Engineer: The target is a bacterial YcfA-like protein: MPKAMELRKVIKRLKRYGIIYKRDKGRHPKFYDPEIKKSYPVKSHGKKTMVLPYALNDMIDKFELPADVFETV

The starting nanobody, numbered sequentially along its chain, is: QVQLQESGGGLVQAGGSLRLSCTTSGFMYIIPTVSWFRQAPGEEREFVGRITVVVGFTRYADSVKGRFTISRDNAKNTFYLQMNSLKTEDTAVYYCAARIFPDEDLYWGQGTQVTVSS

Predicted complex (target, then binder):
């Protein structure tokens, strides 16, 4: 199970796999895969927001990512 | 300006194989993904598969998993769609598409016709 990770790092990591971070005007932010039209909502409290392990794991399953997508070298 | 050109389409018998090419040209700085889509007459354009450029991660629609493979030739700025075990249901115009950072919109090639006869 991946460890908690700063939102800014999650954004960078997921971008390499074709998943974008977007905020439509007046809506909560989300991670979105436009080719398969799947999304995962996130809450942001600014730059220091931590994405918890359960959410990272849910995104691995939702977006069918490699199990090690969030692991550090 | 990104330009994409598909080639390699044609007529093939069911069970056969065909390889499509997508040659990318122009300003290709920061291209995170290249995708293949297809559109049969009277239907919406359907996702086929995607490769992420930096890490090479591939993803396929369920209807083509195990039969289609995307690969890249860095030397020629060319992406391939290898189609094996073709079915008549695979008949469509095939498009390659690229996302250009930071946009989420896809930029499309002109398409190449694939016709699978029984």
């Amino acid at each position: 199970m991946p460890k908690a990770m700063e939102l800014r790092k999650v954004i960078k990591r997921l971008k390499r796999y074709g998943i974008i971070y977007k905020r439509d005007k007046g809506r909560h932010p989300k991670f979105y895969d436009p080719e398969i039209k799947k999304s995962y909502p996130v809450k942001s409290h600014g730059k220091k927001t931590m994405v918890l392990p359960y959410a990272l794991n849910d995104m691995i399953d939702k977006f069918e990512l490699p199990a090690d997508v969030f692991e550090t070298v | 300006q990104v330009q994409l050109q598909e080639s390699g389409g044609g007529l093939v018998q069911a069970g056969g194989s065909l390889r499509l090419s997508c040659t990318t040209s122009g300003f290709m700085y920061i291209i995170p993904t290249v995708s293949w889509f297809r559109q049969a007459p009277g239907e919406e354009r359907e996702f086929v598969g995607r490769i992420t450029v930096v890490v090479g991660f591939t993803r396929y629609a369920d209807s083509v998993k195990g039969r289609f493979t995307i690969s890249r030739d860095n030397a020629k700025n060319t992406f391939y769609l290898q189609m094996n075990s073709l079915k008549t249901e695979d008949t469509a115009v095939y498009y390659c598409a690229a996302r250009i950072f930071p946009d989420e919109d896809l930029y499309w090639g002109q398409g190449t016709q694939v016709t699978v006869s029984s």

Analyst: Every structure and binding outcome here is a computed prediction, not a measurement.

Engineer: True or false: V54A in CDR2 would cost the binder some of its binding.

Analyst: False; predicted binding is about the same. Valine and alanine both just graze target R16, so the smaller side chain probably gives up little. The starting design remains the current lead.

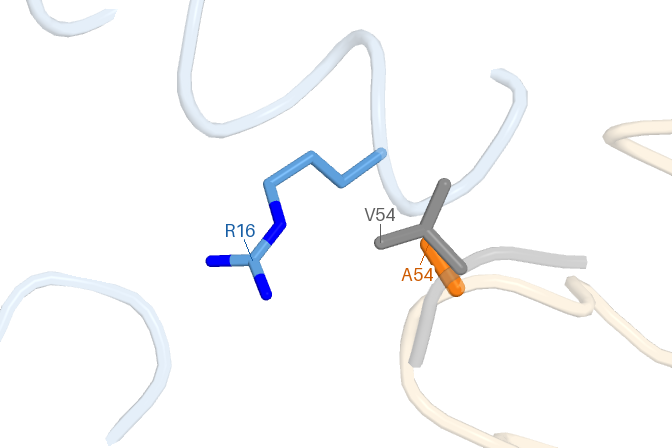
V54A beside target R16, with the old side chain gray, the new one orange and target residues blue. Only one of the repeated predictions is pictured each time, with dashes for its possible hydrogen bonds; a bond that most other predictions lack is treated as absent in the text.

Engineer: Do R99K, F101S and L106F, all in CDR3, leave affinity intact?

Analyst: No, predicted affinity drops, and they are set aside. Binder R99 forms a salt bridge with target E35 and rests against P34, while the other two positions contribute little contact. The variant cannot be placed reliably. Lysine keeps the charge but may not match arginine's broad hydrogen-bonding tip, though this round doesn't isolate it.

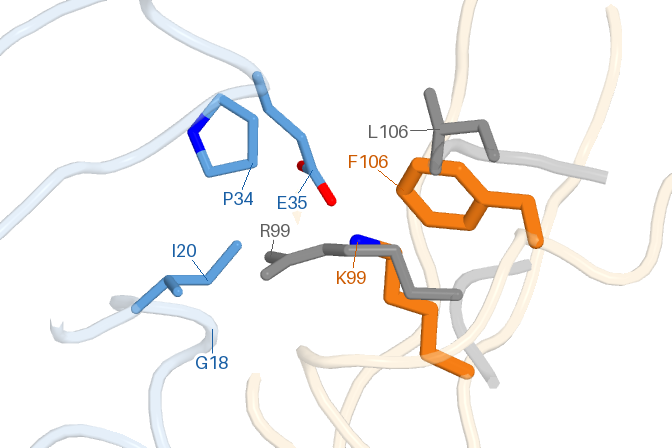
R99K and L106F near target G18, I20, P34 and E35.

Engineer: Summarise the binding consequence of T52M, F57L and R99Y.

Analyst: Greatly reduced predicted binding, so the current lead stands. In CDR2, T52 hydrogen-bonds to the backbone of target R16, and F57 lies against target Y17, L65 and P66. No dependable pose emerges. Crowding at 52, the missing ring at 57 or the lost charge at 99 could each matter.

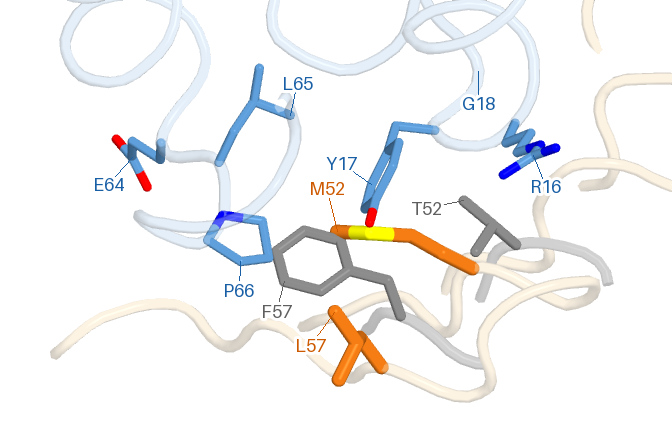
T52M and F57L near target R16, Y17, L65 and P66.

Engineer: If we make S35K in CDR1, with R50N and V55W in CDR2, do we lose affinity?

Analyst: Yes, predicted affinity falls steeply, and none is kept. Binder R50 pairs with the acidic target residues D33 and E35, which neutral asparagine cannot do by charge. Binder S35 skims target E35, and V55 leans on target R16 and Y17. Larger side chains may not fit there, but the variant's placement is uncertain.

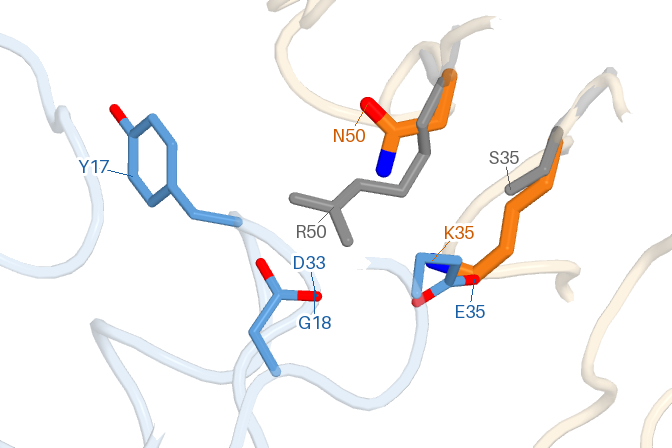
R50N and S35K, laid onto the earlier design's pose, near target D33 and E35.

Engineer: True or false: T33D, R50L, R99K and L106Y would cost some binding.

Analyst: True, much of the predicted binding is lost, and the current lead is unchanged. Both arginines that pair with target E35 are replaced, and binder position 33, in CDR1 near target G18, turns acidic. That plausibly spoils the charge match, although there is no trustworthy pose to inspect.

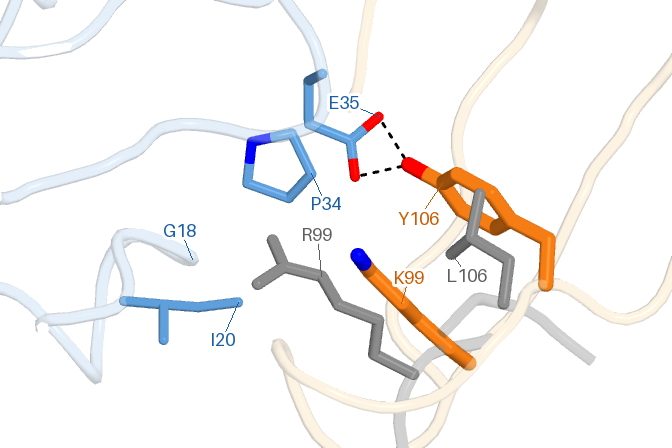
R99K and L106Y near target P34 and E35.

Engineer: Does P32N in CDR1 leave affinity intact?

Analyst: Predicted affinity actually increases, and this becomes the current lead. Proline makes no lasting contact, whereas asparagine lightly touches target K15 and G18. Binder R50 and L106 now press against target E35, while binder T52 eases off target R16. Replacing rigid proline may let the loop settle better.

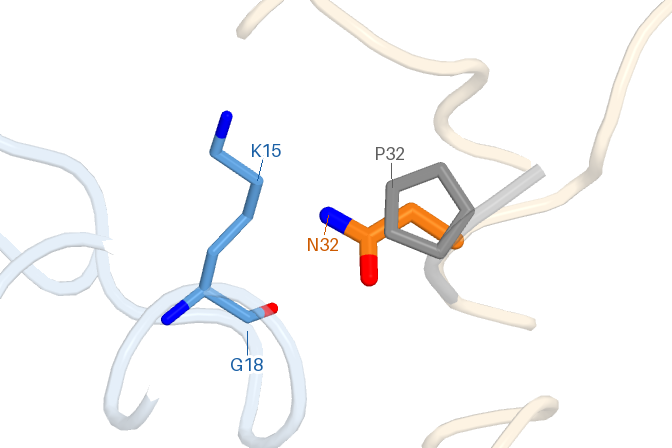
P32N beside target K15 and G18.

Engineer: Summarise what N32S, V55Q, F57L and R59A do to binding.

Analyst: Predicted binding is sharply reduced, so they are dropped. R59, in CDR2, lies against target I36, hydrogen-bonds to the F63 backbone and forms a salt bridge with E64. Alanine's side chain can make neither bond, and two binder residues that cover target Y17 change as well. With no reliable pose, the causes stay entangled.

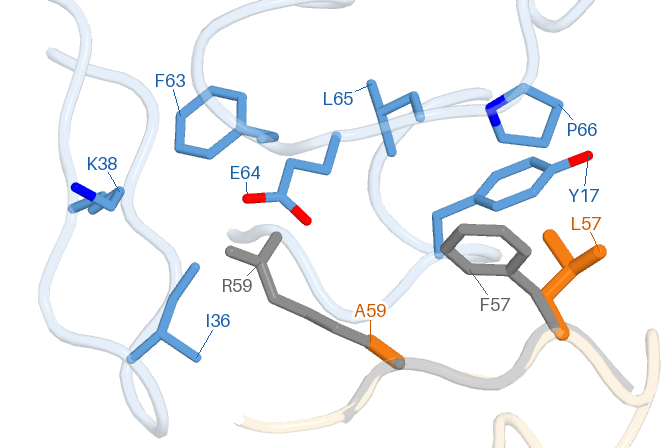
R59A and F57L, laid onto the earlier design's pose, near target Y17, I36, F63 and E64.

Engineer: If we make M28T, V54A, F57R and D103G, do we lose affinity?

Analyst: Yes, predicted affinity falls a long way, and the current lead holds. Of the four, only binder F57 has substantial contact, with target Y17 and P66. The variant has no clear pose, but putting a charge against those rings is the likeliest problem.

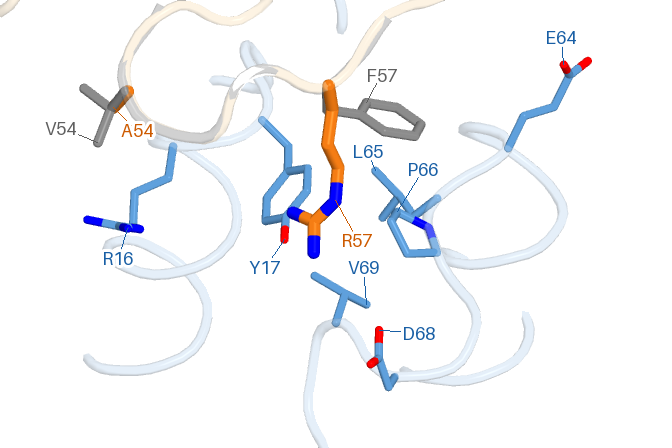
F57R and V54A, laid onto the earlier design's pose, near target R16, Y17 and P66.

Engineer: True or false: R50Y alone would cost some binding.

Analyst: True, the predicted loss is large, so arginine stays. Tyrosine still contacts target D33 and E35, and hydrogen-bonds to D33 and the Y17 backbone, but both salt bridges disappear. Neutral hydrogen bonds seem a poor substitute for positive charge beside this acidic pair.

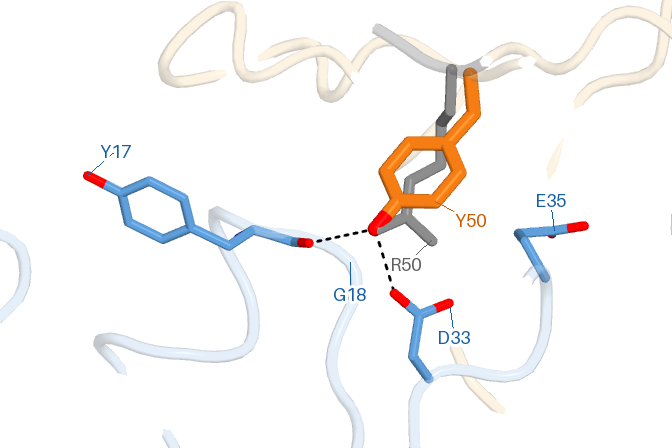
R50Y beside target Y17, D33 and E35.

Engineer: Do T33V, T52A, F57Y and E104T leave affinity intact?

Analyst: Yes, predicted affinity is about level, and the current lead stays as it is. Binder Y57 adds contact with target L65 and a hydrogen bond to the E64 backbone. In CDR3, position 104 trades a salt bridge with target K22 for contact with I20. Binder positions 33 and 52 touch much what they did before. Gains and losses may cancel.

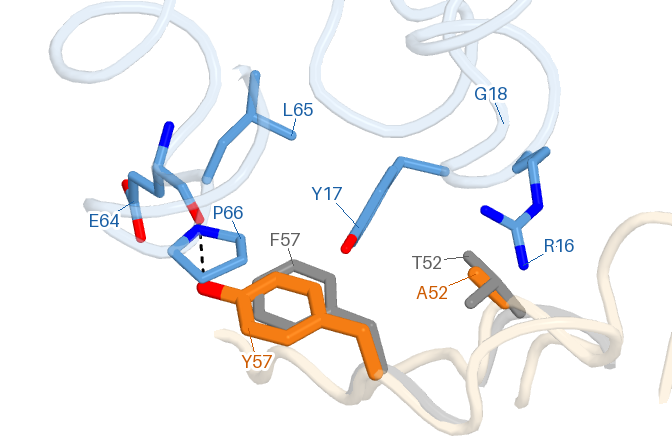
F57Y and T52A near target Y17, E64, L65 and P66.

Engineer: Summarise the binding consequence of Y29S, V54A and F57Y.

Analyst: Enhanced predicted binding, and all three enter the current lead. Binder Y57 keeps a ring against target Y17 and P66, adds L65, and again bonds to the E64 backbone, presumably through its hydroxyl. Binder A54 now rests on target R16, while position 29 in CDR1 stays out of contact. Tyrosine is a tempting explanation, but the previous round includes it without a gain, so the credit belongs to the set.

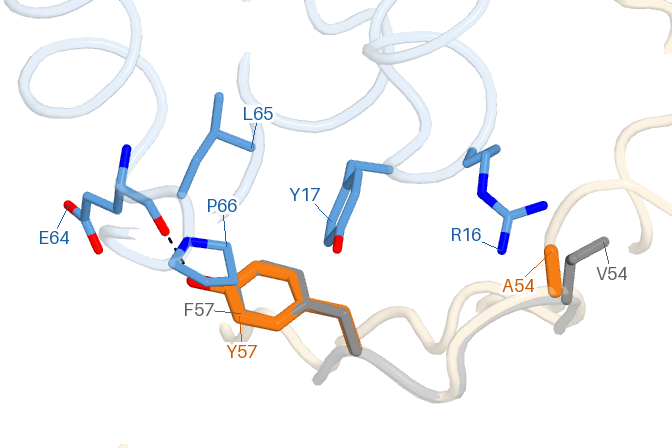
F57Y and V54A near target R16, Y17, E64 and P66.

Engineer: If we make Y57R, do we lose affinity?

Analyst: Yes, predicted affinity falls heavily, and tyrosine is kept. The replacement removes the ring that covers target Y17, L65 and P66, and no convincing pose remains. Even with acidic target E64 nearby, this patch appears to prefer an aromatic surface to a flexible, charged chain.

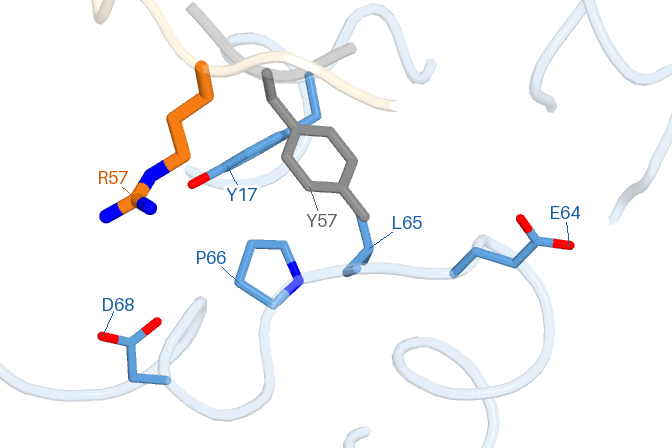
Y57R beside target Y17, E64, L65 and P66.

Engineer: True or false: N32V, T33I, R50Q and V55T would cost some binding.

Analyst: True, predicted binding is far weaker, so none carries forward. In the current lead, N32 hydrogen-bonds to the backbone of target K15, which valine's side chain cannot do. Glutamine also removes the charge facing target D33 and E35. That fits the R50Y result, though four replacements and an unresolved pose leave the blame open.

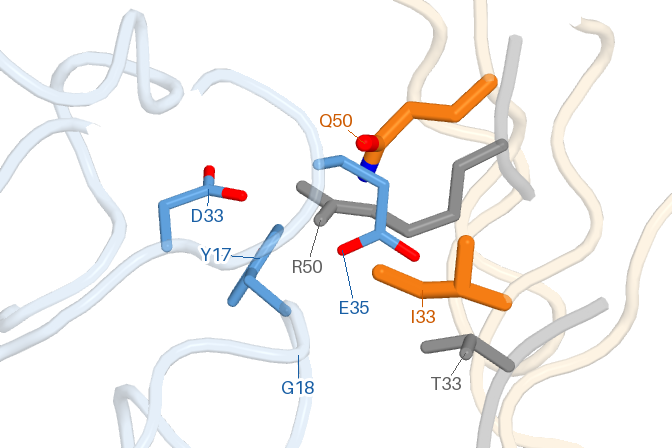
R50Q and T33I near target G18, D33 and E35.

Engineer: Does T52A on its own leave affinity intact?

Analyst: Predicted affinity in fact rises, making this the current lead. Alanine stays against target Y17 but gives up threonine's packing and backbone hydrogen bond with target R16. Meanwhile, binder F37 and R99 gain packing against target E35. The local contacts don't explain the improvement; perhaps a smaller residue lets the surrounding surface seat better.

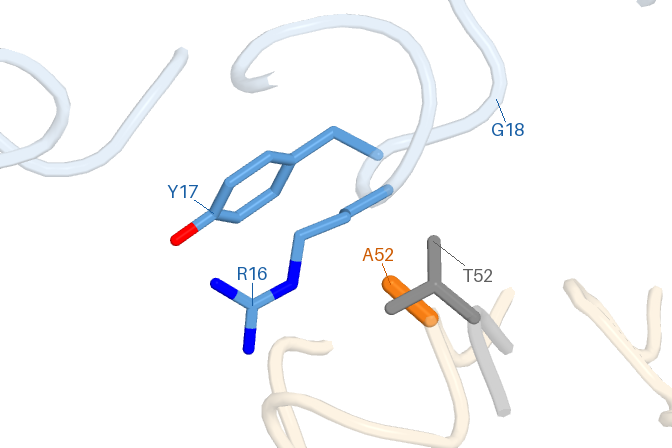
T52A beside target R16, Y17 and G18.

Engineer: Summarise the effect of R99G on binding.

Analyst: Strongly reduced predicted binding, so R99 remains. Glycine loses the salt bridge to target E35 and the packing against P34 and E35. Binder T33 and S35 pick up hydrogen bonds to that glutamate, but these apparently cannot make up for arginine's charge and reach.

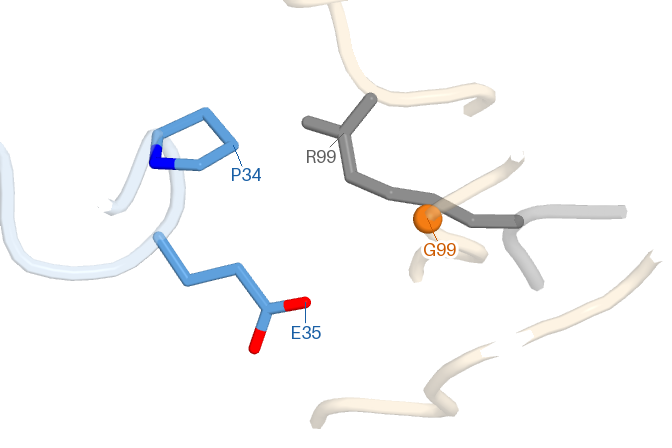
R99G beside target P34 and E35.

Engineer: If we make P102A, D103G, E104T and L106T in CDR3, do we lose affinity?

Analyst: No, we are predicted to gain it, and all four are kept. None of the new residues holds a steady contact, and binder position 104 leaves target I20. Elsewhere, binder R99 gains packing and a backbone hydrogen bond with target G18, and binder S35 bonds to target E35. The benefit may be indirect, from reshaping the loop or shedding two negative charges near an acidic surface.

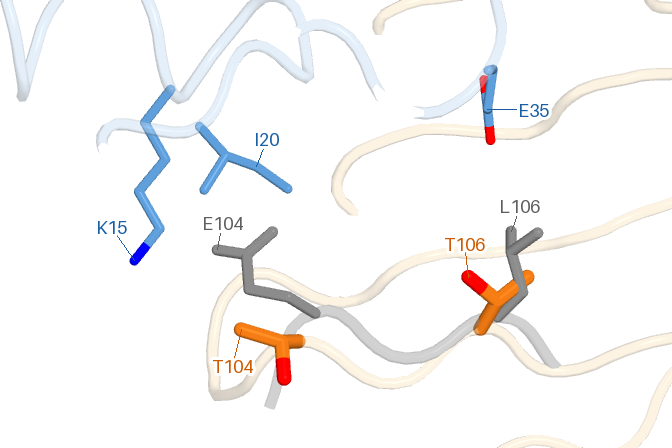
E104T and L106T near target K15, I20 and E35.

Engineer: Which design is best overall?

Analyst: This latest one, with a confidently modelled interface and far better predicted binding than the start. It carries Y29S, P32N, T52A, V54A, F57Y, P102A, D103G, E104T and L106T: QVQLQESGGGLVQAGGSLRLSCTTSGFMSIINTVSWFRQAPGEEREFVGRIAVAVGYTRYADSVKGRFTISRDNAKNTFYLQMNSLKTEDTAVYYCAARIFAGTDTYWGQGTQVTVSS

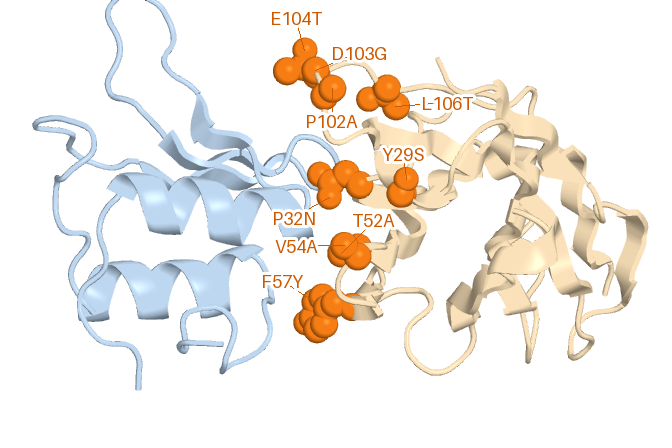
The final complex, with the target pale blue, the binder pale orange and side chains that differ from the start as orange spheres.

Engineer: What does this target want from a binder?

Analyst: The predictions favor positive charge facing its acidic residues: binder R50 against target D33 and E35, and binder R99 against E35. Binder R59 and framework K65 pair with target E64, and framework F37 and F47 pack around target E35, though none of those four is tested alone.

They also favor an aromatic ring at binder position 57 against target Y17, L65 and P66, with tyrosine adding a backbone hydrogen bond. Small alanine suits position 52, which shares target Y17 with binder V55, and asparagine at 32 can reach the target's K15 backbone. Binder positions with little contact, such as 29, 54 and 102 to 104, leave room for change. The replacements to avoid are those that remove arginine at 50 or 99, or trade the ring at 57 for arginine.